Editing an antibody Fv against a DUF2262 domain protein

The starting design is an antibody Fv that sits across loops and strands of a DUF2262 domain-containing protein from Actinomycetes. All structures and outcomes here are computed predictions, not assay measurements.

Target: MDLTGPIDVHGTLLHSTAVTDDFACWAADLPGGGTVSILVEPAGPATNEAIETAAGVIADFAALAEAASAYLVTALADPSWGLDAAERAGLRPEVFDVPEAVVWEDGTWMLRFAECDLAMGAGYGIGVNFVGTQPVGVEDLSGADEA

Starting design: VH: DVQLQESGPSLVKPSQTLSLTCSVTGDSVTGIPISWIRKFPGNRLEYMGFVTLLGYANYNPSLKSRISITRDTSKNQYYLDLNSVTTEDTATYYCANRSMRYWGQGTLVTVSA VL: DIVLTQSPATLSVTPGNSVSLSCRASQSVEKNLHWYQQKSHESPRLLIKYATILASGIPSRFSGSGSGTDFTLSINSVETEDFGMYFCQQSYFQPYTFGGGTKLEIK

Computed backbone of the complex, before any changes:
């Protein structure tokens, strides 16, 4: 199977990128500096579910990124996340930057802010899990490489 | 706190490949997108391109046939290769994170016979 | 490519006075316009992101305004450390582009 060709997501062309042999990834830049990726594990073609989710994410990307940053400001105020007092006092949407959407082969997806001014985001940024257009959870990505 | 530092040769001959390394250190930072920018004599800045955590790279179309931006995740290093250089590629080269809040110190590369 | 035109090319000012620097885009970049300062022998320093948001650690005498195609960087009561080059940069469409710069110098 040749997975190096681009894929068309309702008029947006996603370009193949080779990160490892274990998966296939396609990505594109979006107006305003965001990115969208489809990630298939194990390596295989993009699914209809992933394409349809990516199309919806592309169409509403700015609004989804804004919803994600607003969700984080509210959610991270809970002390259980372990922000120090200065971090909590400085929580605002502008802390979170470089939005990147990742869509998996089953059509589930996450919006990751690849950069933020919080210690918990230093490794791989901080993610927001979505169901459709609704943010539903924080994904702390700082421990992704500890296994 | 994130620190970036460029390294590589300061002099490259025309037609050769310019190769630079950006080393990222500090606060356990891995997997951030890195950009390369250059500043020509006369204060003109040019965005060259970036690479993401997952290896997606985007290049300025004016450089597309000559440029490669890659990373080594085990070393937290990012690489710029620019092929077939001419004297017009003489510039100070910077790496920065994608939001361009953190910049390296810059390294001057002169392309001369 | 989106062309950013900065004016004036050079601006001479006495410390204590206020100035405004202009950046005009060849097409709308919405709010995806950023401002940098670069002093001699230093790397660029982010001042304003997304047209109006003051970057962390930047003095409040700096401010940004505008959206679409017309943007302004304002410096209220210029200090001697403010002299240097100022660049605007758009992040709306690839390739990202910079303006040609405005040199702020002592009068």
């Amino acid at each position: 199977m040749d997975l190096t060709g681009p894929i068309d997501v309702h008029g947006t062309l996603l370009h193949s990128t080779a990160v490892t042999d274990d998966f296939a990834c396609w990505a594109a830049d979006l107006p305003g500096g965001g990115t969208v990726s489809i990630l298939v594990e194990p390596a295989g073609p993009a699914t209809n579910e992933a394409i349809e989710t990516a199309a919806g994410v592309i169409a509403d990307f700015a609004a989804l990124a804004e919803a994600a940053s607003a969700y984080l400001v509210t959610a991270l105020a809970d002390p259980s996340w372990g922000l120090d007092a200065a971090e909590r006092a400085g929580l605002r949407p502008e802390v979170f930057d470089v939005p990147e959407a990742v869509v998996w082969e089953d059509g589930t997806w996450m919006l990751r802010f690849a950069e933020c001014d919080l210690a918990m985001g230093a490794g791989y940024g901080i993610g927001v899990n979505f169901v459709g257009t609704q943010p539903v959870g924080v994904e702390d990505l700082s421990g992704a490489d500890e296994a | 706190d994130v620190q970036l530092q460029e390294s590589g040769p300061s002099l490259v001959k025309p037609s050769q490949t310019l190769s630079l390394t950006c080393s990222v250190t500090g606060d356990s930072v891995t997997g951030i997108p890195i950009s390369w920018i250059r500043k020509f004599p006369g204060n003109r800045l040019e965005y060259m391109g970036f690479v993401t955590l997952l290896g997606y790279a985007n290049y300025n179309p004016s450089l597309k046939s000559r440029i490669s931006i890659t990373r080594d995740t085990s070393k937290n290093q990012y690489y710029l290769d620019l092929n077939s250089v001419t004297t017009e590629d003489t510039a100070t080269y910077y790496c920065a994170n994608r939001s361009m809040r953190y910049w390296g110190q810059g390294t001057l590369v002169t392309v001369s016979a | 490519d989106i062309v950013l035109t900065q004016s004036p090319a050079t601006l001479s000012v006495t410390p204590g006075n206020s100035v405004s620097l202009s950046c005009r885009a060849s097409q709308s970049v919405e709010k995806n316009l950023h401002w940098y300062q670069q002093k001699s022998h230093e790397s660029p320093r982010l001042l304003i992101k997304y047209a109006t948001i003051l970057a962390s650690g930047i003095p409040s005498r700096f401010s940004g305004s505008g959206s679409g195609t017309d943007f302004t960087l304002s410096i209220n009561s210029v200090e001697t450390e403010d002299f240097g080059m100022y660049f605007c940069q758009q992040s709306y469409f690839q390739p990202y582009t910079f303006g040609g710069g405005t040199k702020l110098e002592i009068k």

Numbering is sequential along each chain; binder residues carry VH or VL, and the rest are the target's. VH CDR-H2 lies against T17 and A27 to D29, while CDR-H3 reaches D29, E115 and D117. VL meets the P31 to G33 loop, E94 and D97. Each variant is built on the running best and compared with it.

What happens to affinity with VH R to K at position 98 and VL Y to E at position 92?

Prediction: Affinity rises, and both edits carry forward. VH K98 keeps arginine's salt bridge to D29 and backbone bonds but leaves V98. VL E92 trades packing on P31 and G32 for another hydrogen bond to the G32 backbone. Either edit could be responsible.

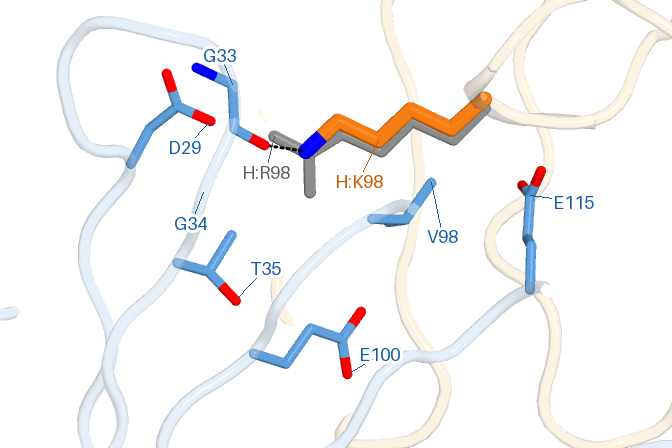
VH R to K at position 98 near D29, G33 and E115, with old side chain gray, new orange and target blue. These views use one predicted model apiece and draw its polar contacts as dashes; only those that persist from model to model count as bonds in the text.

Does the binder attach better after VH S to L at position 28 and I to K at position 32?

Prediction: No, about as before. In CDR-H1, VH L28 loses serine's contacts with A122 and G123, while VH K32 bonds to the A114 backbone, which isoleucine only grazed. Loss and gain may cancel.

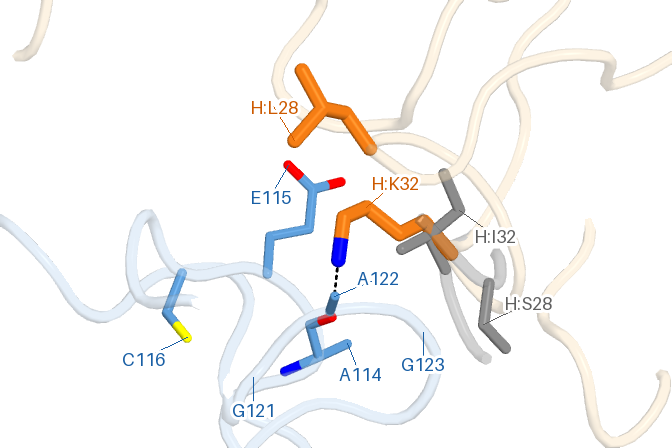
VH S to L at position 28 and I to K at position 32, near A114, A122 and G123.

Good or bad for binding: VH N to S at position 58 and VL N to Y at position 32?

Prediction: Good, and both are kept. VH S58 hydrogen-bonds to D29 and VL Y32 packs on G32, where each asparagine in the running best hardly touched. A hydroxyl suits a carboxylate, and a flat ring plausibly suits exposed glycine. VL K49 also gains a salt bridge to D97.

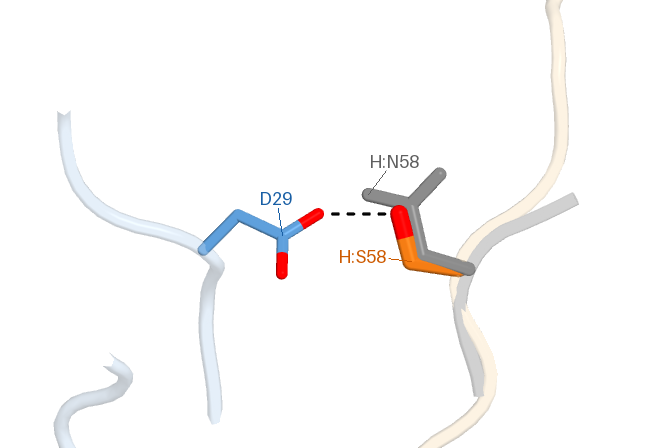
VH N to S at position 58, beside D29.

Would VH P to S at position 33 and VL E to Y at position 92 compromise the hold?

Prediction: Unlikely; it probably stays the same. VH S33 gives up proline's packing on A114. VL Y92 regains P31 but loses glutamate's extra bond to G32, so the glutamate seems dispensable.

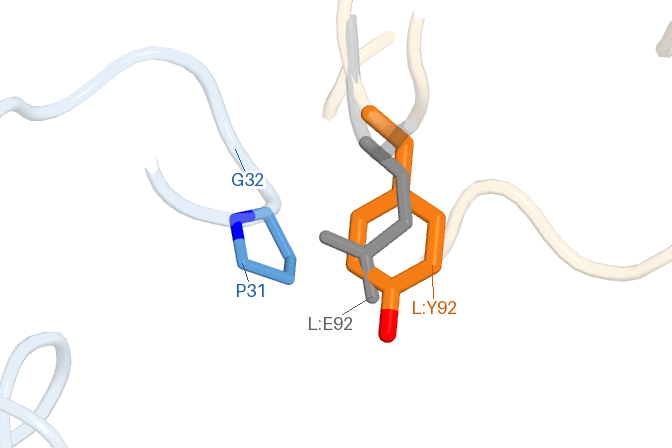
VL E to Y at position 92, beside P31 and G32.

Evaluate VH N to H at position 97 and R to K at position 101: better binder, worse or equivalent?

Prediction: Equivalent. These CDR-H3 replacements repeat the old chemistry: histidine hydrogen-bonds to E115, and lysine keeps the salt bridge to D117.

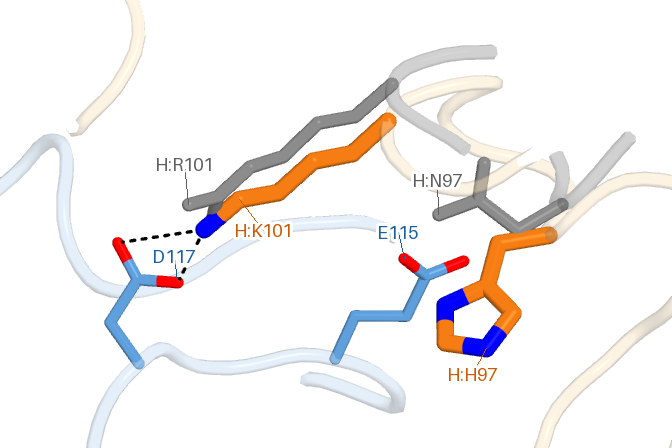
VH N to H at position 97 and R to K at position 101, with E115 and D117.

With VL K to Y at position 31 and K to P at position 49, is binding stronger or weaker?

Prediction: Much weaker. VL K31 in CDR-L1 paired with E66, which tyrosine merely brushes. Framework VL K49 held D97 and the E94 backbone, and proline reaches neither. Removing two positive charges from this acidic surface is the likely cost.

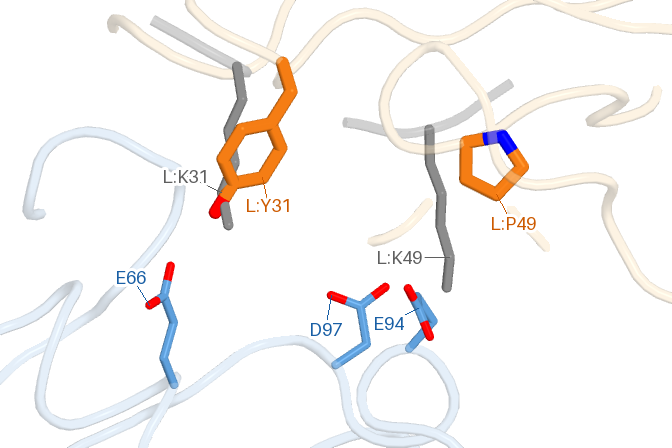
VL K to Y at position 31 and K to P at position 49, with E66, E94 and D97.

How does affinity respond to VH S to T at position 99 and VL E to P at position 92?

Prediction: Affinity falls sharply. No reliable bound structure emerges, so explanations are tentative. Threonine's methyl may crowd the spot where VH S99 bonded to E115, or proline may distort the CDR-L3 backbone that bonded to G32.

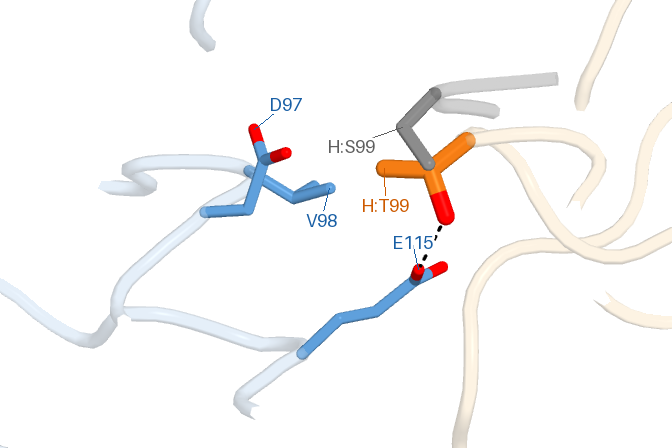
VH S to T at position 99, near D97, V98 and E115.

Is attachment better after VH N to L at position 97 and K to Y at position 98?

Prediction: No, about as before. VH L97 packs on E115 without asparagine's hydrogen bond, and VH Y98 bonds to the G34 backbone instead of G33. A new salt bridge from VH R101 to E115 may offset losses in VL.

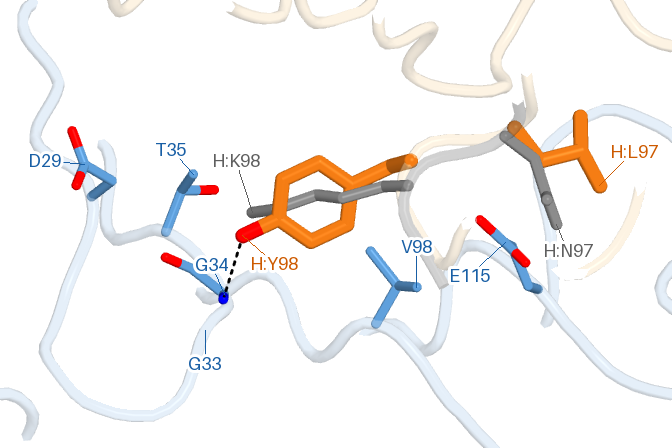
VH N to L at position 97 and K to Y at position 98, near G33, G34 and E115.

Good or bad for binding: VH S to R at position 28 and Y to Q at position 56?

Prediction: Bad. VH R28 only skims A122, where serine packed. In CDR-H2, VH Q56 keeps T17 and A27 but loses tyrosine's packing on A28 and D29 and its hydrogen bonds to D29. Glutamine probably covers this strand too thinly.

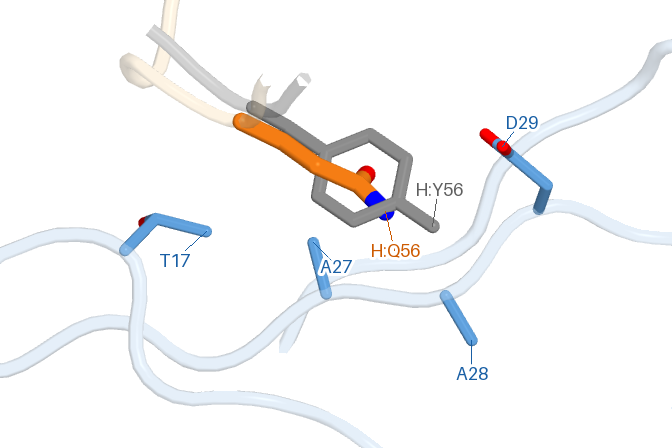
VH Y to Q at position 56, against T17, A27, A28 and D29.

Would VH S to L at position 28 and VL S to K at position 91 compromise the hold?

Prediction: Unlikely; it probably tightens, and both edits join the running best. This time VH L28 keeps the packing on A122 and adds a backbone bond to G123. VL K91 bonds to G33 through its backbone, as serine did. Its charge might suit the acidic target, but neither edit is tested alone.

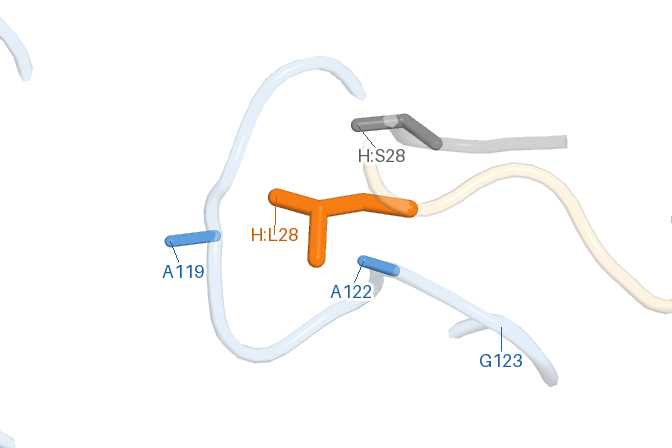
VH S to L at position 28, near A119, A122 and G123.

Evaluate VH T to A at position 30 and VL Q to S at position 94: better, worse or equivalent?

Prediction: Worse binder. VH A30 packs on Y124, which threonine only grazed, and VL S94 stays as marginal to D29 as glutamine was. These contacts do not explain the decline.

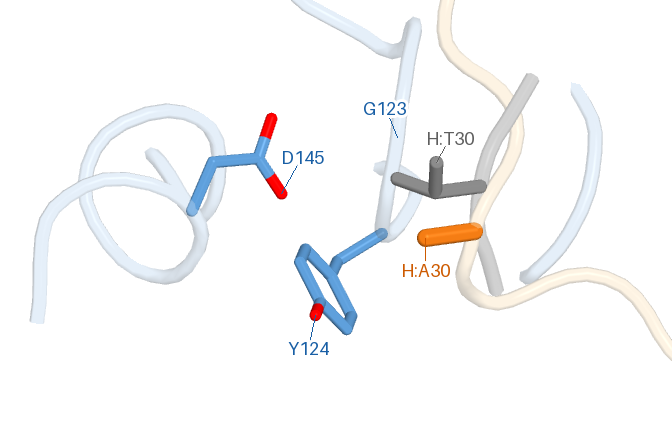
VH T to A at position 30, near G123, Y124 and D145.

Stronger or weaker binding: VH T to A at position 30 and I to K at position 32?

Prediction: Neither; about equal. VH A30 hardly meets Y124. Unlike isoleucine, VH K32 bonds to the backbone of A114 and G121 to G123, but VH G31 loses its bond to G123, perhaps cancelling the gain.

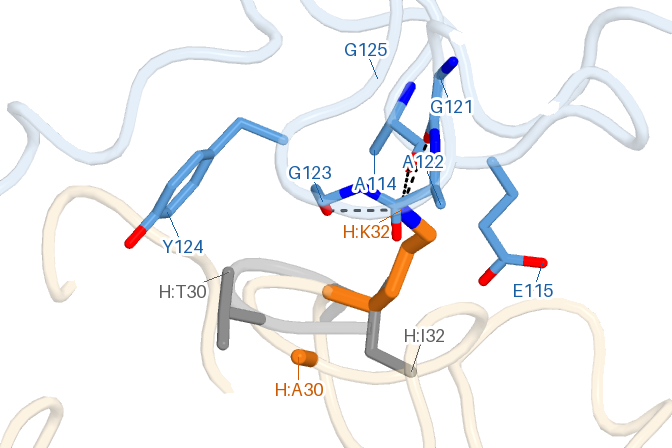
VH T to A at position 30 and I to K at position 32, near A114 and G121 to Y124.

What happens to affinity with VH I to K at position 32 and VL F to L at position 93?

Prediction: Affinity holds steady. VH K32 again gains backbone bonds while VH G31 loses one. VL L93 drops phenylalanine's packing on P31, suggesting that contact is expendable here.

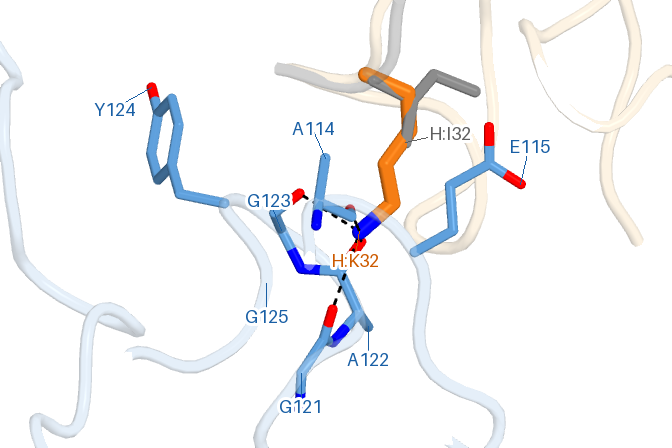
VH I to K at position 32, near A114, E115, G121 and G123.

Does the binder attach better after VH T to A at position 30 and VL K to T at position 91?

Prediction: No, about as before. VH A30 packs on Y124, and VL T91 preserves the backbone bond to G33, so lysine seems unnecessary there. Two neutral results with VH A30 cast suspicion on VL S94 for the earlier decline.

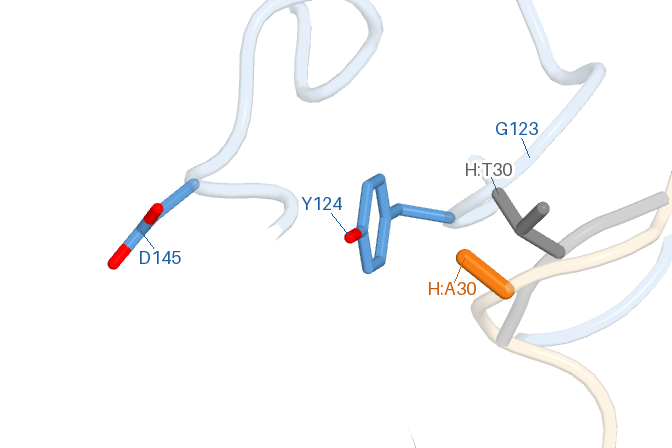
VH T to A at position 30, beside G123, Y124 and D145.

Good or bad for binding: VH G to D at position 31 and F to W at position 50?

Prediction: Very bad. VH D31 loses glycine's backbone bonds to R112 and G123 and brings negative charge close to D145. VH W50 retains phenylalanine's packing on D29 and T35 and adds a hydrogen bond to D29, making aspartate the likelier cause.

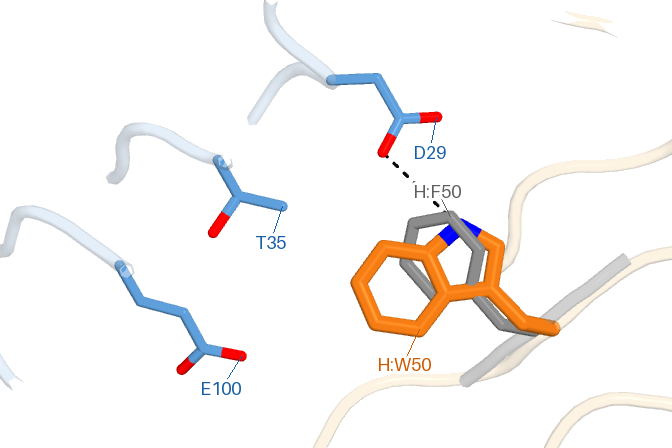
VH F to W at position 50, near D29, T35 and E100.

Would VH L to F at position 53 and Y to L at position 56 compromise the hold?

Prediction: Yes, likely compromising it. VH F53 packs on Y124 as leucine did. VH L56 keeps most of tyrosine's packing but loses T17 and the hydrogen bonds to D29. As with glutamine, losing those bonds may be costly.

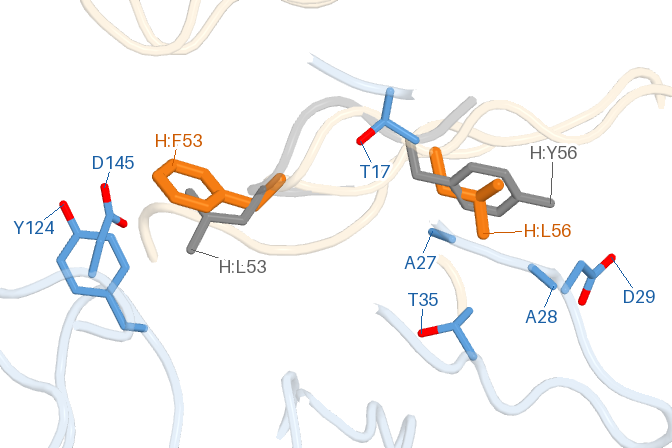
VH L to F at position 53 and Y to L at position 56, with T17, D29 and Y124.

The overall best carries VH S to L at position 28, N to S at position 58 and R to K at position 98, plus VL N to Y at position 32, S to K at position 91 and Y to E at position 92. Its modelled interface is confident, and it is predicted to bind far better than the start.

Final design: VH: DVQLQESGPSLVKPSQTLSLTCSVTGDLVTGIPISWIRKFPGNRLEYMGFVTLLGYASYNPSLKSRISITRDTSKNQYYLDLNSVTTEDTATYYCANKSMRYWGQGTLVTVSA VL: DIVLTQSPATLSVTPGNSVSLSCRASQSVEKYLHWYQQKSHESPRLLIKYATILASGIPSRFSGSGSGTDFTLSINSVETEDFGMYFCQQKEFQPYTFGGGTKLEIK

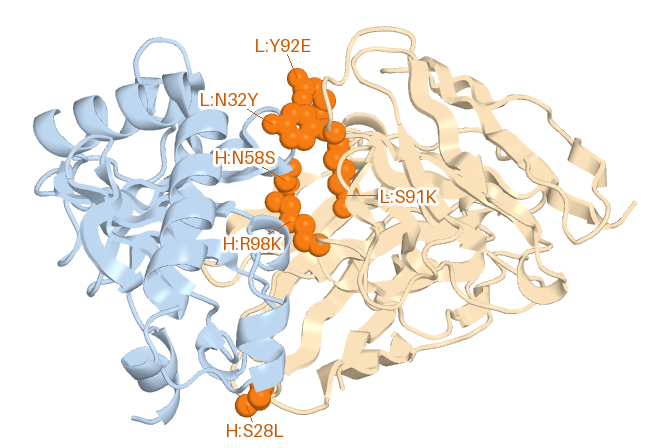
The whole final complex, target pale blue and binder pale orange, with changed side chains as orange spheres.

What does this target want from a binder? The predictions favor positive side chains facing its acids: VL K31 at E66, VL K49 at D97, and arginine or lysine at VH position 101 for D117. Around D29 they favor the ring and hydrogen bonds of VH Y56, with a small hydroxyl at VH S58. They also favor VH S99 at E115, VL Y32 over G32, and backbone bonds from VH L28 and G31 to G123 and from VL positions 91 and 92 to G33 and G32.

Because edits come in pairs, individual blame is inferred. The predictions argue against stripping VL K31 and K49, replacing VH Y56 with glutamine or leucine, placing an acid at VH position 31, and combining VH T99 with VL P92.